# Exploring a minibinder against an Xre family regulator

The target is a DNA-binding Xre family transcriptional regulator from Actinomycetes.

Target sequence: MVELDYVWHLREIMAERGMFSTAELRPLLAARGVDLSPSQVYRLVVDKPERLSLRTLMALLDILGCAMHDLIEPLPARTVGE

Starting binder sequence: MSEEQREFIERMEEFLRQLRRLLRRLREPYRIGEEGGASEEERASVYNLMENVEEWIREAEEILREERERAQ

Modelled complex:
């Protein structure tokens, strides 16, 4: 079976940084010029974003102090019966 | 060029390397998954991210080119 997906690690990394509320993320984004509604920030944390601006991506990496591969992890695909 | 400019260029260069690496990691499993095993929703999600990453790469390349010109 081939699994074709990726993992969005934002909530996990936030927890590692002691950030347990999505409400904590919103002002940090705003300080970097990214103005998202509370519901947009919530969805960003709990779901894979449908559309993400470069500015938002860079702000998240700066806030979290992590590399891109920490935040976005492609899942490897494997063919059955190679 | 100023130290601020140099640090920005270096960060953008590293960021661009990370974007290109991400794109490569997405393309291989997508190609393999076209034969089957991946749901329609999973394929659409990865394809959407691949398009977004390609856009990010183009934007980052433009930003970097402009900054390098200003540093001359």
């Amino acid at each position: 079976m081939v699994e074709l997906d990726y993992v969005w690690h934002l909530r996990e990394i936030m927890a590692e940084r002691g950030m347990f509320s999505t409400a904590e993320l919103r002002p940090l984004l705003a300080a970097r010029g990214v103005d998202l509604s509370p519901s947009q920030v919530y969805r960003l944390v709990v779901d894979k974003p449908e559309r993400l601006s470069l500015r938002t991506l860079m702000a998240l990496l700066d806030i979290l102090g992590c590399a891109m591969h920490d935040l976005i992890e492609p899942l490897p695909a494997r063919t059955v019966g190679e | 060029m100023s130290e601020e400019q140099r640090e920005f260029i270096e960060r953008m260069e590293e960021f661009l390397r990370q974007l290109r690496r991400l794109l490569r990691r997405l393309r291989e499993p997508y190609r393999i998954g076209e034969e089957g095993g991946a749901s329609e929703e999973e394929r659409a999600s990865v394809y959407n991210l691949m398009e977004n990453v390609e856009e990010w790469i183009r934007e980052a390349e433009e930003i970097l080119r402009e900054e390098r010109e200003r540093a001359q």

All structures and binding outcomes here are computed predictions rather than measurements.

## Mutant 1

What does L26->W/W56->F do to binding?

Prediction: Decline. The loss is large, and the starting design remains the incumbent, the best so far. In its first helix, L26 rests on target P74. In its second, W56 hydrogen-bonds to the target's L52 backbone and covers L52, L54, L57 and I72. The mutant has no reliable pose, so neither replacement can be singled out.

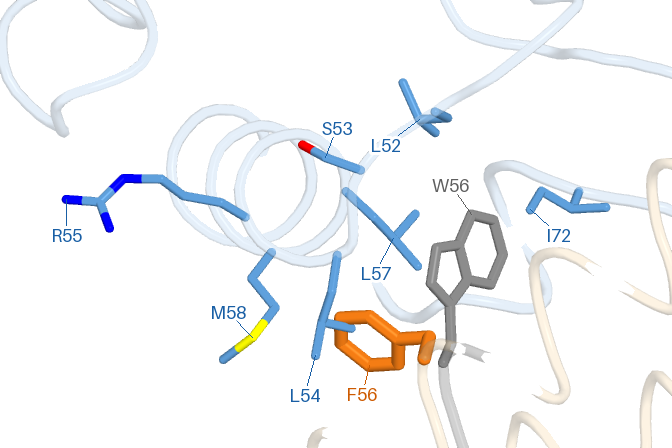
W56->F laid onto the earlier pose near target L52, L54, L57 and I72, with the old side chain gray, the new one orange and target residues blue. Here and below, any dashes link polar atoms that lie close in one sampled model; the text follows the consensus of the predictions, so the two can differ.

## Mutant 2

Does the F15->W/Y30->Q mutant lose affinity for the target?

Prediction: Yes, a great deal. In the first helix, F15 fills a hydrophobic patch of target L54, L57, M58, L61 and M68. Tryptophan keeps only M58 and L61, suggesting that its larger ring fits poorly. Glutamine also gives up Y30's faint contact with target L4.

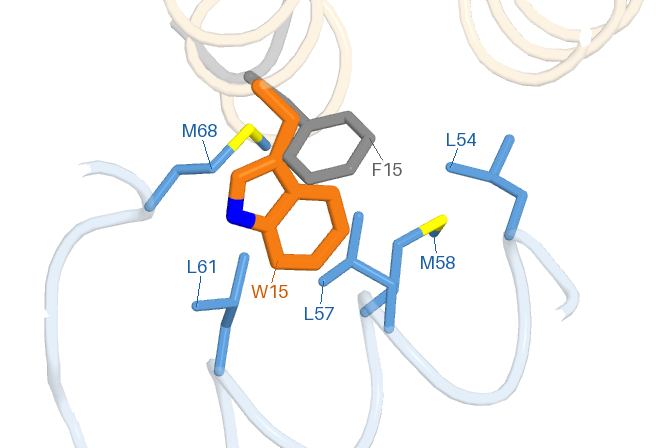
F15->W beside target L54, L57, M58, L61 and M68.

## Mutant 3

How does binding shift, if at all, with Q18->R/E55->S?

Prediction: It shifts sharply downward. Binder Q18 lies against target M68 and hydrogen-bonds to its backbone, whereas arginine only grazes A67 and M68. In the second helix, serine drops E55's light touch on target R51. Losing the bond and an acid near arginine may outweigh the contacts gained by binder N48 and L49.

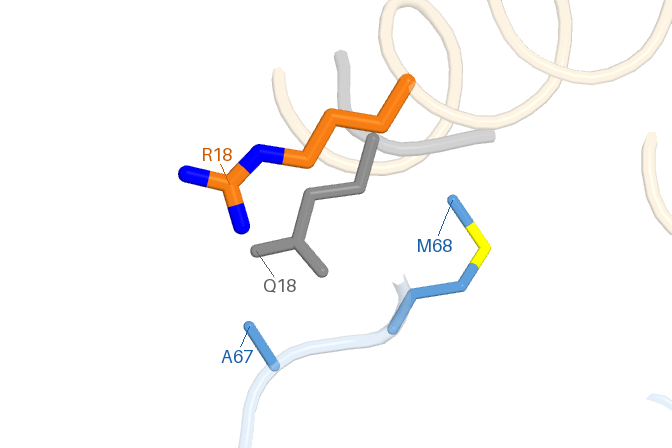
Q18->R beside target A67 and M68.

## Mutant 4

What verdict describes the binding effect of I32->Y/E59->L?

Prediction: Decline. It is severe, with no dependable pose. In the incumbent, I32 ends the first helix against target A77, and E59 leans on target L54. Leucine might seem a natural partner for L54, but these contacts do not explain the result.

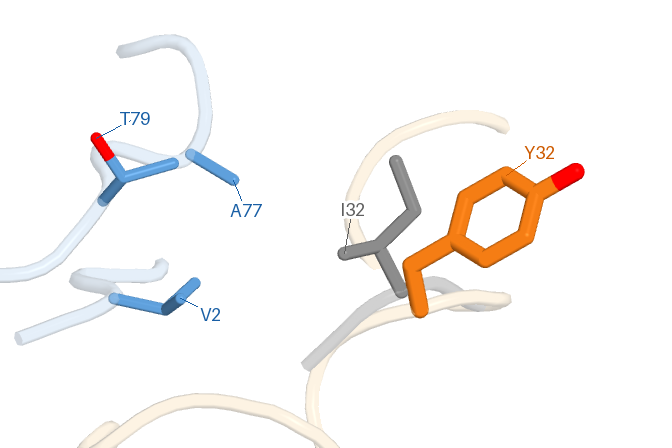
I32->Y near target V2, A77 and T79.

## Mutant 5

Is affinity lost with Q18->F/N48->G/L49->F?

Prediction: Yes, heavily, and no convincing complex forms. Binder Q18 and N48 hydrogen-bond to the target backbone at M68 and E50, which neither new residue can do through a side chain. Glycine may also loosen the second helix, where phenylalanine adds bulk at L49's contact with target Y6.

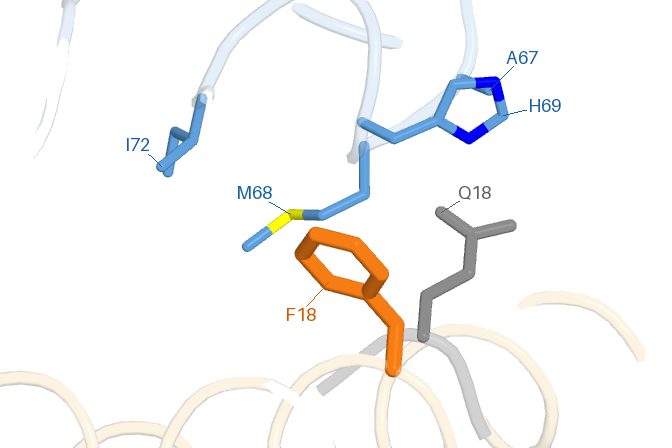
Q18->F near target A67, M68, H69 and I72.

## Mutant 6

Which way, if any, does S45->N/L49->M move binding?

Prediction: Upward, making this the incumbent. In the second helix, N45 settles against target K48, which serine only brushed. Flexible M49 keeps target Y6 and also reaches P49 and I72. The pose moves, bringing binder L26 onto target Y6 and binder Y30 onto target P76. Binder F15 leaves target L57 and L61, and binder Q18 loses its backbone bond. Either replacement could drive the gain.

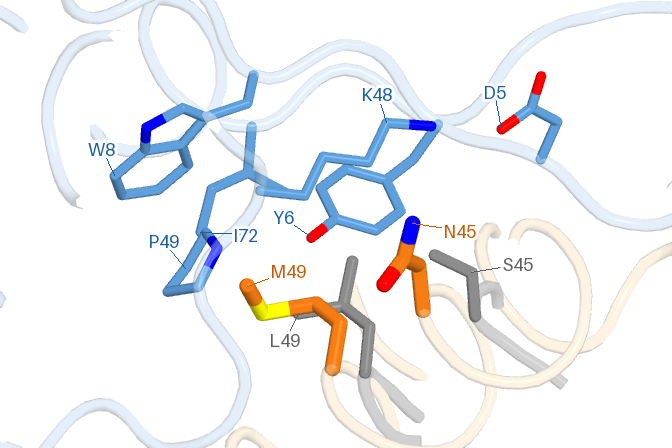
L49->M and S45->N among target Y6, K48, P49 and I72.

## Mutant 7

How does R31->A/M49->L affect binding?

Prediction: Decline. The drop is clear. Alanine removes binder R31's slight contact with target M1 and V2, while the restored leucine holds target Y6 and I72 but misses P49. The binder shifts, regaining F15's contacts but losing the new ones of L26 and Y30. Either replacement may be responsible.

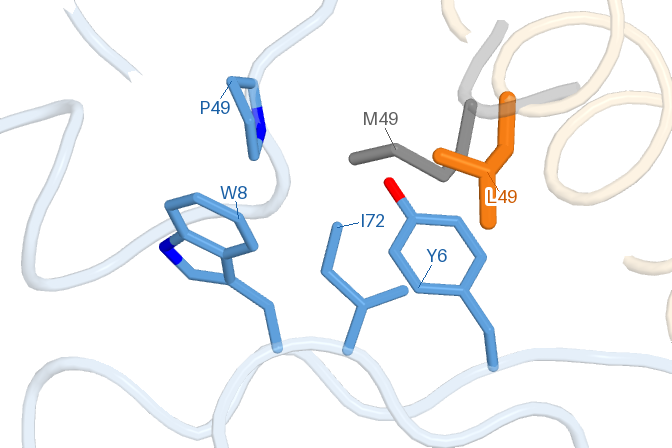
M49->L beside target Y6, P49 and I72.

## Mutant 8

Does R25->M/W56->F cost the binder affinity?

Prediction: Yes, plainly. Methionine still lies on target P74 but cannot make R25's hydrogen bond to its backbone. Phenylalanine keeps most of W56's packing, without target I72 or the bond to the L52 backbone. The pose also moves, so the lost bonds are only a possible cause.

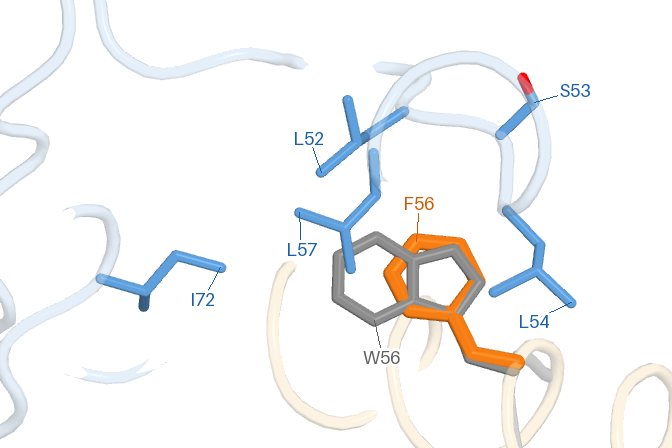
W56->F beside target L52, S53, L54, L57 and I72.

## Mutant 9

Does binding shift with R27->K/G33->V?

Prediction: It doesn't shift appreciably, and the incumbent stays. Lysine loses binder R27's glancing contact with target L4, while valine, in the loop between the helices, just reaches target V2 and E3. Both positions appear peripheral.

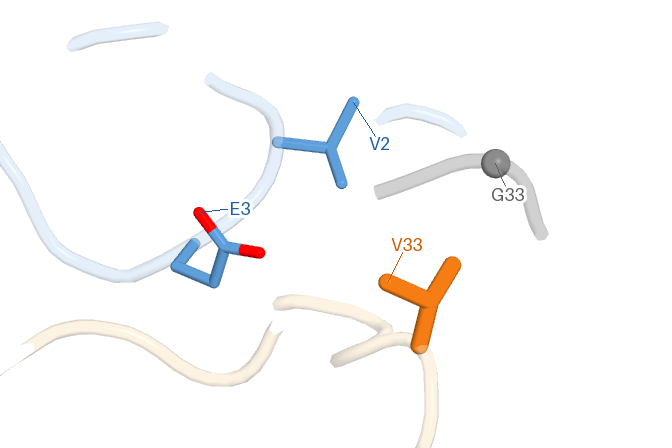
G33->V near target V2 and E3, with the old binder laid onto the new pose.

## Mutant 10

Which word sums up the binding consequence of L22->A/R25->N/G33->S?

Prediction: Decline. It is a steep one. In the first helix, L22 bridges target M68, I72 and P74, and alanine is too short to do more than skim M68 and P74. N25 stays on target P74 without the backbone bond, and S33 grazes target L4. The binder moves, and the lost hydrophobic bridge is a likely contributor.

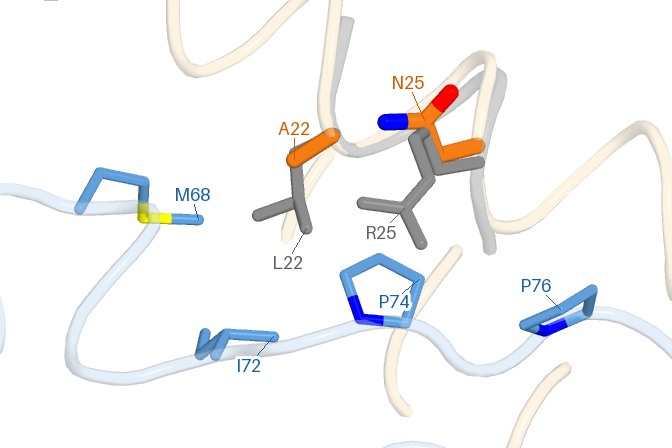
L22->A and R25->N beside target M68, I72 and P74.

## Mutant 11

Does the Q18->A/I32->E mutant give up affinity?

Prediction: No, affinity is roughly preserved, and the incumbent stands. Alanine retains little of Q18's packing on target M68. Glutamate only brushes target M1 and E3, where I32 had a backbone hydrogen bond and packing, respectively. Binder Q18 already lacks its backbone bond in this incumbent, which may make it easier to spare.

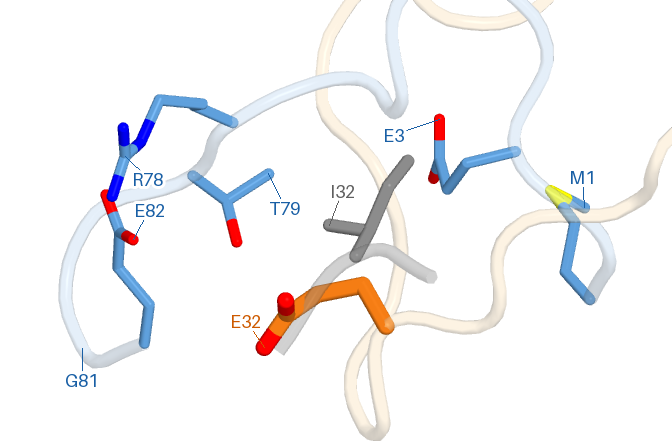
I32->E near target M1, E3 and R78.

## Mutant 12

What shift in binding, if any, follows Y30->M/Y47->Q/N48->S?

Prediction: A large downward one. Binder Y30 spreads over target E3, L4, D5, L75 and P76, with a backbone hydrogen bond to E3, but methionine merely touches L4. Glutamine abandons Y47's packing on target L4, and serine weakens N48's on target E50. The pose changes, and the aromatic cover over the target's N-terminal stretch may be what is missed.

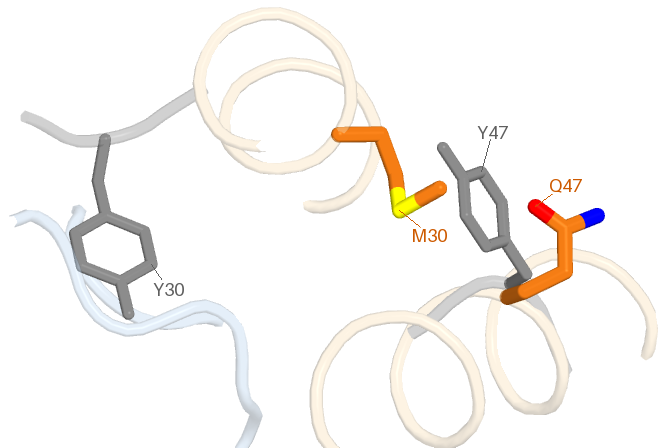
Y30->M and Y47->Q, with the old binder laid onto the new pose and no target residue near enough to draw.

## Mutant 13

What happens to binding with P29->F/N52->S?

Prediction: Decline. The fall is large and leaves no credible pose. In the incumbent, P29 meets target V2, while N52 in the second helix hydrogen-bonds to the target backbone at E50 and L52. Serine may be too short for those bonds, and replacing proline could reshape the first helix's end.

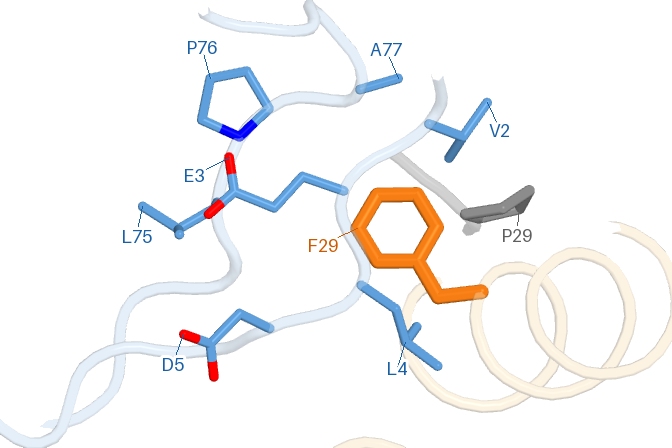
P29->F near target V2, L4 and P76.

## Mutant 14

Does L19->F/L26->Q weaken the binder's affinity?

Prediction: Yes, greatly, and the binder cannot be placed with confidence. Its L19 sits against target M68, and its L26 against target Y6 and P74. Phenylalanine may crowd the first site, while glutamine brings a polar group to the largely nonpolar second.

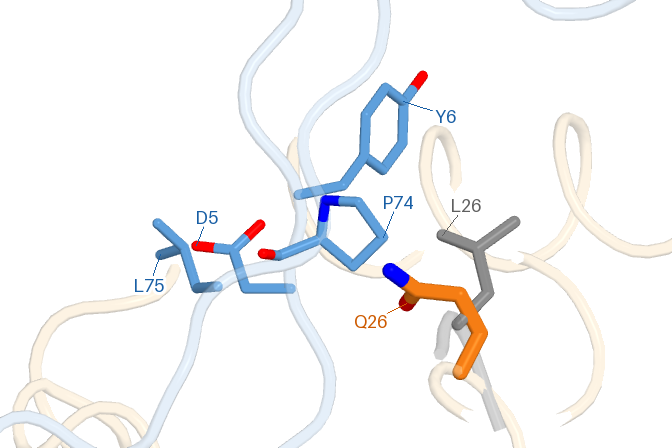
L26->Q laid onto the earlier pose near target Y6 and P74.

## Mutant 15

How, if at all, does binding respond to L26->H/N52->F?

Prediction: It shifts far downward, again without a trustworthy pose. Histidine puts a polar ring where leucine meets target Y6 and P74. Phenylalanine has no amide to continue N52's bonds to the target's E50 and L52 backbone. Either mismatch could suffice.

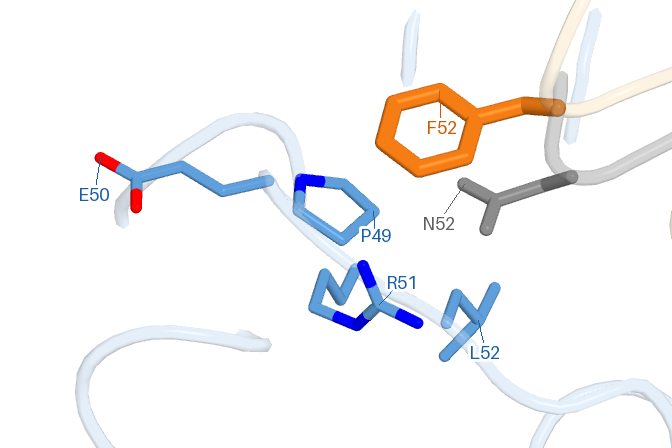
N52->F near target E50, R51 and L52.

## Mutant 16

What verdict captures the binding effect of E42->S/M49->L/W56->L?

Prediction: Improvement. The gain is clear, and this becomes the incumbent. Binder S42 lightly touches target V2, E3 and L4, where glutamate had no lasting contact. L49 keeps only target Y6, and L56 only target S53 and L54, without tryptophan's backbone bond. As the pose shifts, binder M12 gains target M58 and binder F15 regains target L57 and L61, though binder R25 loses its backbone bond.

Removing an acid near target E3 and D5 may help, as may a smaller residue at 56. Mutant 7 restored the same first-helix packing yet fared worse, so that packing alone is no explanation.

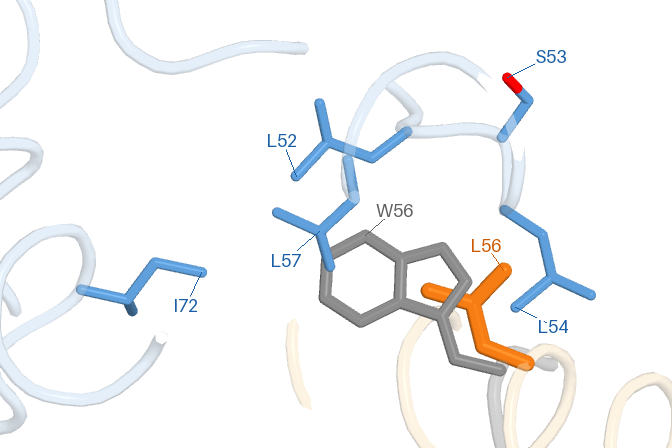
W56->L beside target L52, S53, L54, L57 and I72.

## Mutant 17

Does the binder lose affinity with R11->K/L26->R?

Prediction: Yes, substantially, and no reliable pose emerges. Binder R11 only skims target M58, and lysine preserves its charge. The likelier cause is arginine at 26, which replaces a hydrophobic contact on target P74 with a long, charged side chain.

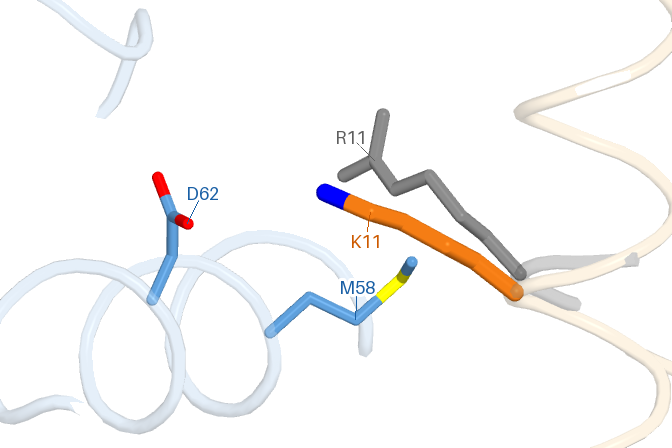
R11->K laid onto the earlier pose near target M58 and D62.

## Mutant 18

Where does L19->A/A38->G take binding?

Prediction: Upward, giving a new incumbent. Alanine at 19 still contacts target M68. In the loop, G38 loses most of alanine's packing on target V2 and L4, but neighboring G37 gains a backbone hydrogen bond with L4. Binder P29 moves from target P76 and A77 to L4. A more flexible loop may permit this pairing, although the two replacements are not tested apart.

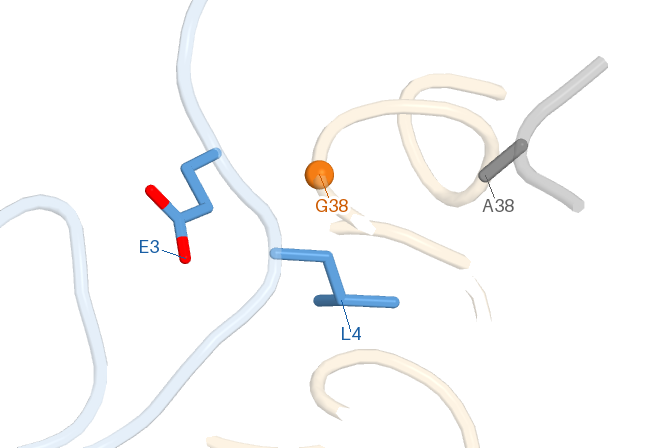
A38->G near target E3 and L4, with the old binder laid onto the new pose.

## Mutant 19

What does G37->I/N48->K/N52->E mean for binding?

Prediction: Decline. It is large, although the three positions keep their hydrogen bonds to the target backbone at L4, E50 and L52. Binder E52 loses packing on target R51 and L52, binder Y30 and R43 leave target L4, and binder N45 leaves target K48. Branched isoleucine may strain the loop, and lost packing could outweigh the surviving bonds.

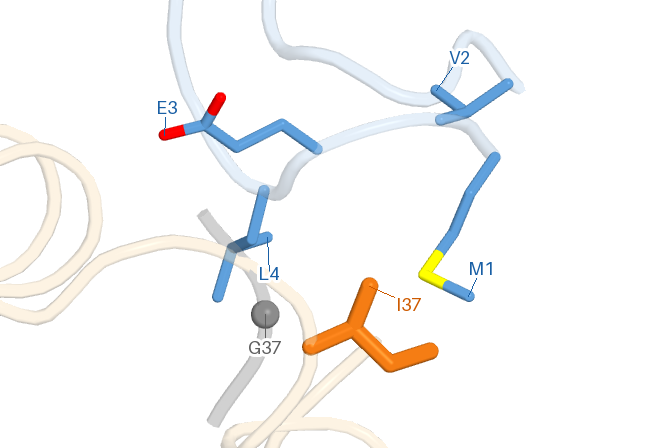
G37->I beside target M1, V2, E3 and L4.

## What this target wants

The best design is mutant 18, carrying L19->A/A38->G/E42->S/S45->N/W56->L, with position 49 back at leucine. Its interface is modelled confidently, and its predicted binding is far better than the starting design's.

Final binder sequence: MSEEQREFIERMEEFLRQARRLLRRLREPYRIGEEGGGSEESRANVYNLMENVEELIREAEEILREERERAQ

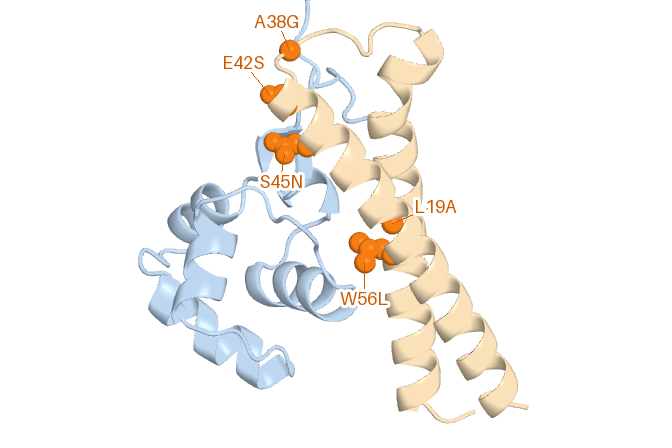
The whole final complex, with the target pale blue, the binder pale orange and side chains that differ from the start as orange spheres.

The predictions favor a first helix with well-fitted hydrophobic side chains. Binder M12 and F15 cover the target's L54 and M58 patch, L22 bridges target M68, I72 and P74, and L26 rests on P74. Alanine suffices at binder 19. In the second helix, leucines at 49 and 56 meet target Y6 and L54.

Around this core, the models favor amides at binder 18, 48 and 52 to reach the target backbone, though 18 can tolerate alanine. Binder N45 lies on target K48, S42 hydrogen-bonds to target D5, and E55 forms a salt bridge with target R51. A glycine-rich loop pairs with the backbone of target L4, whose side chain is surrounded by binder P29, Y30, R43 and V46.

Because every mutant combines replacements, the cautions are inferences. The predictions disfavor enlarging binder F15, shortening L22, removing the ring of Y30, replacing N48 or N52, and putting bulky, polar or charged residues in place of L26.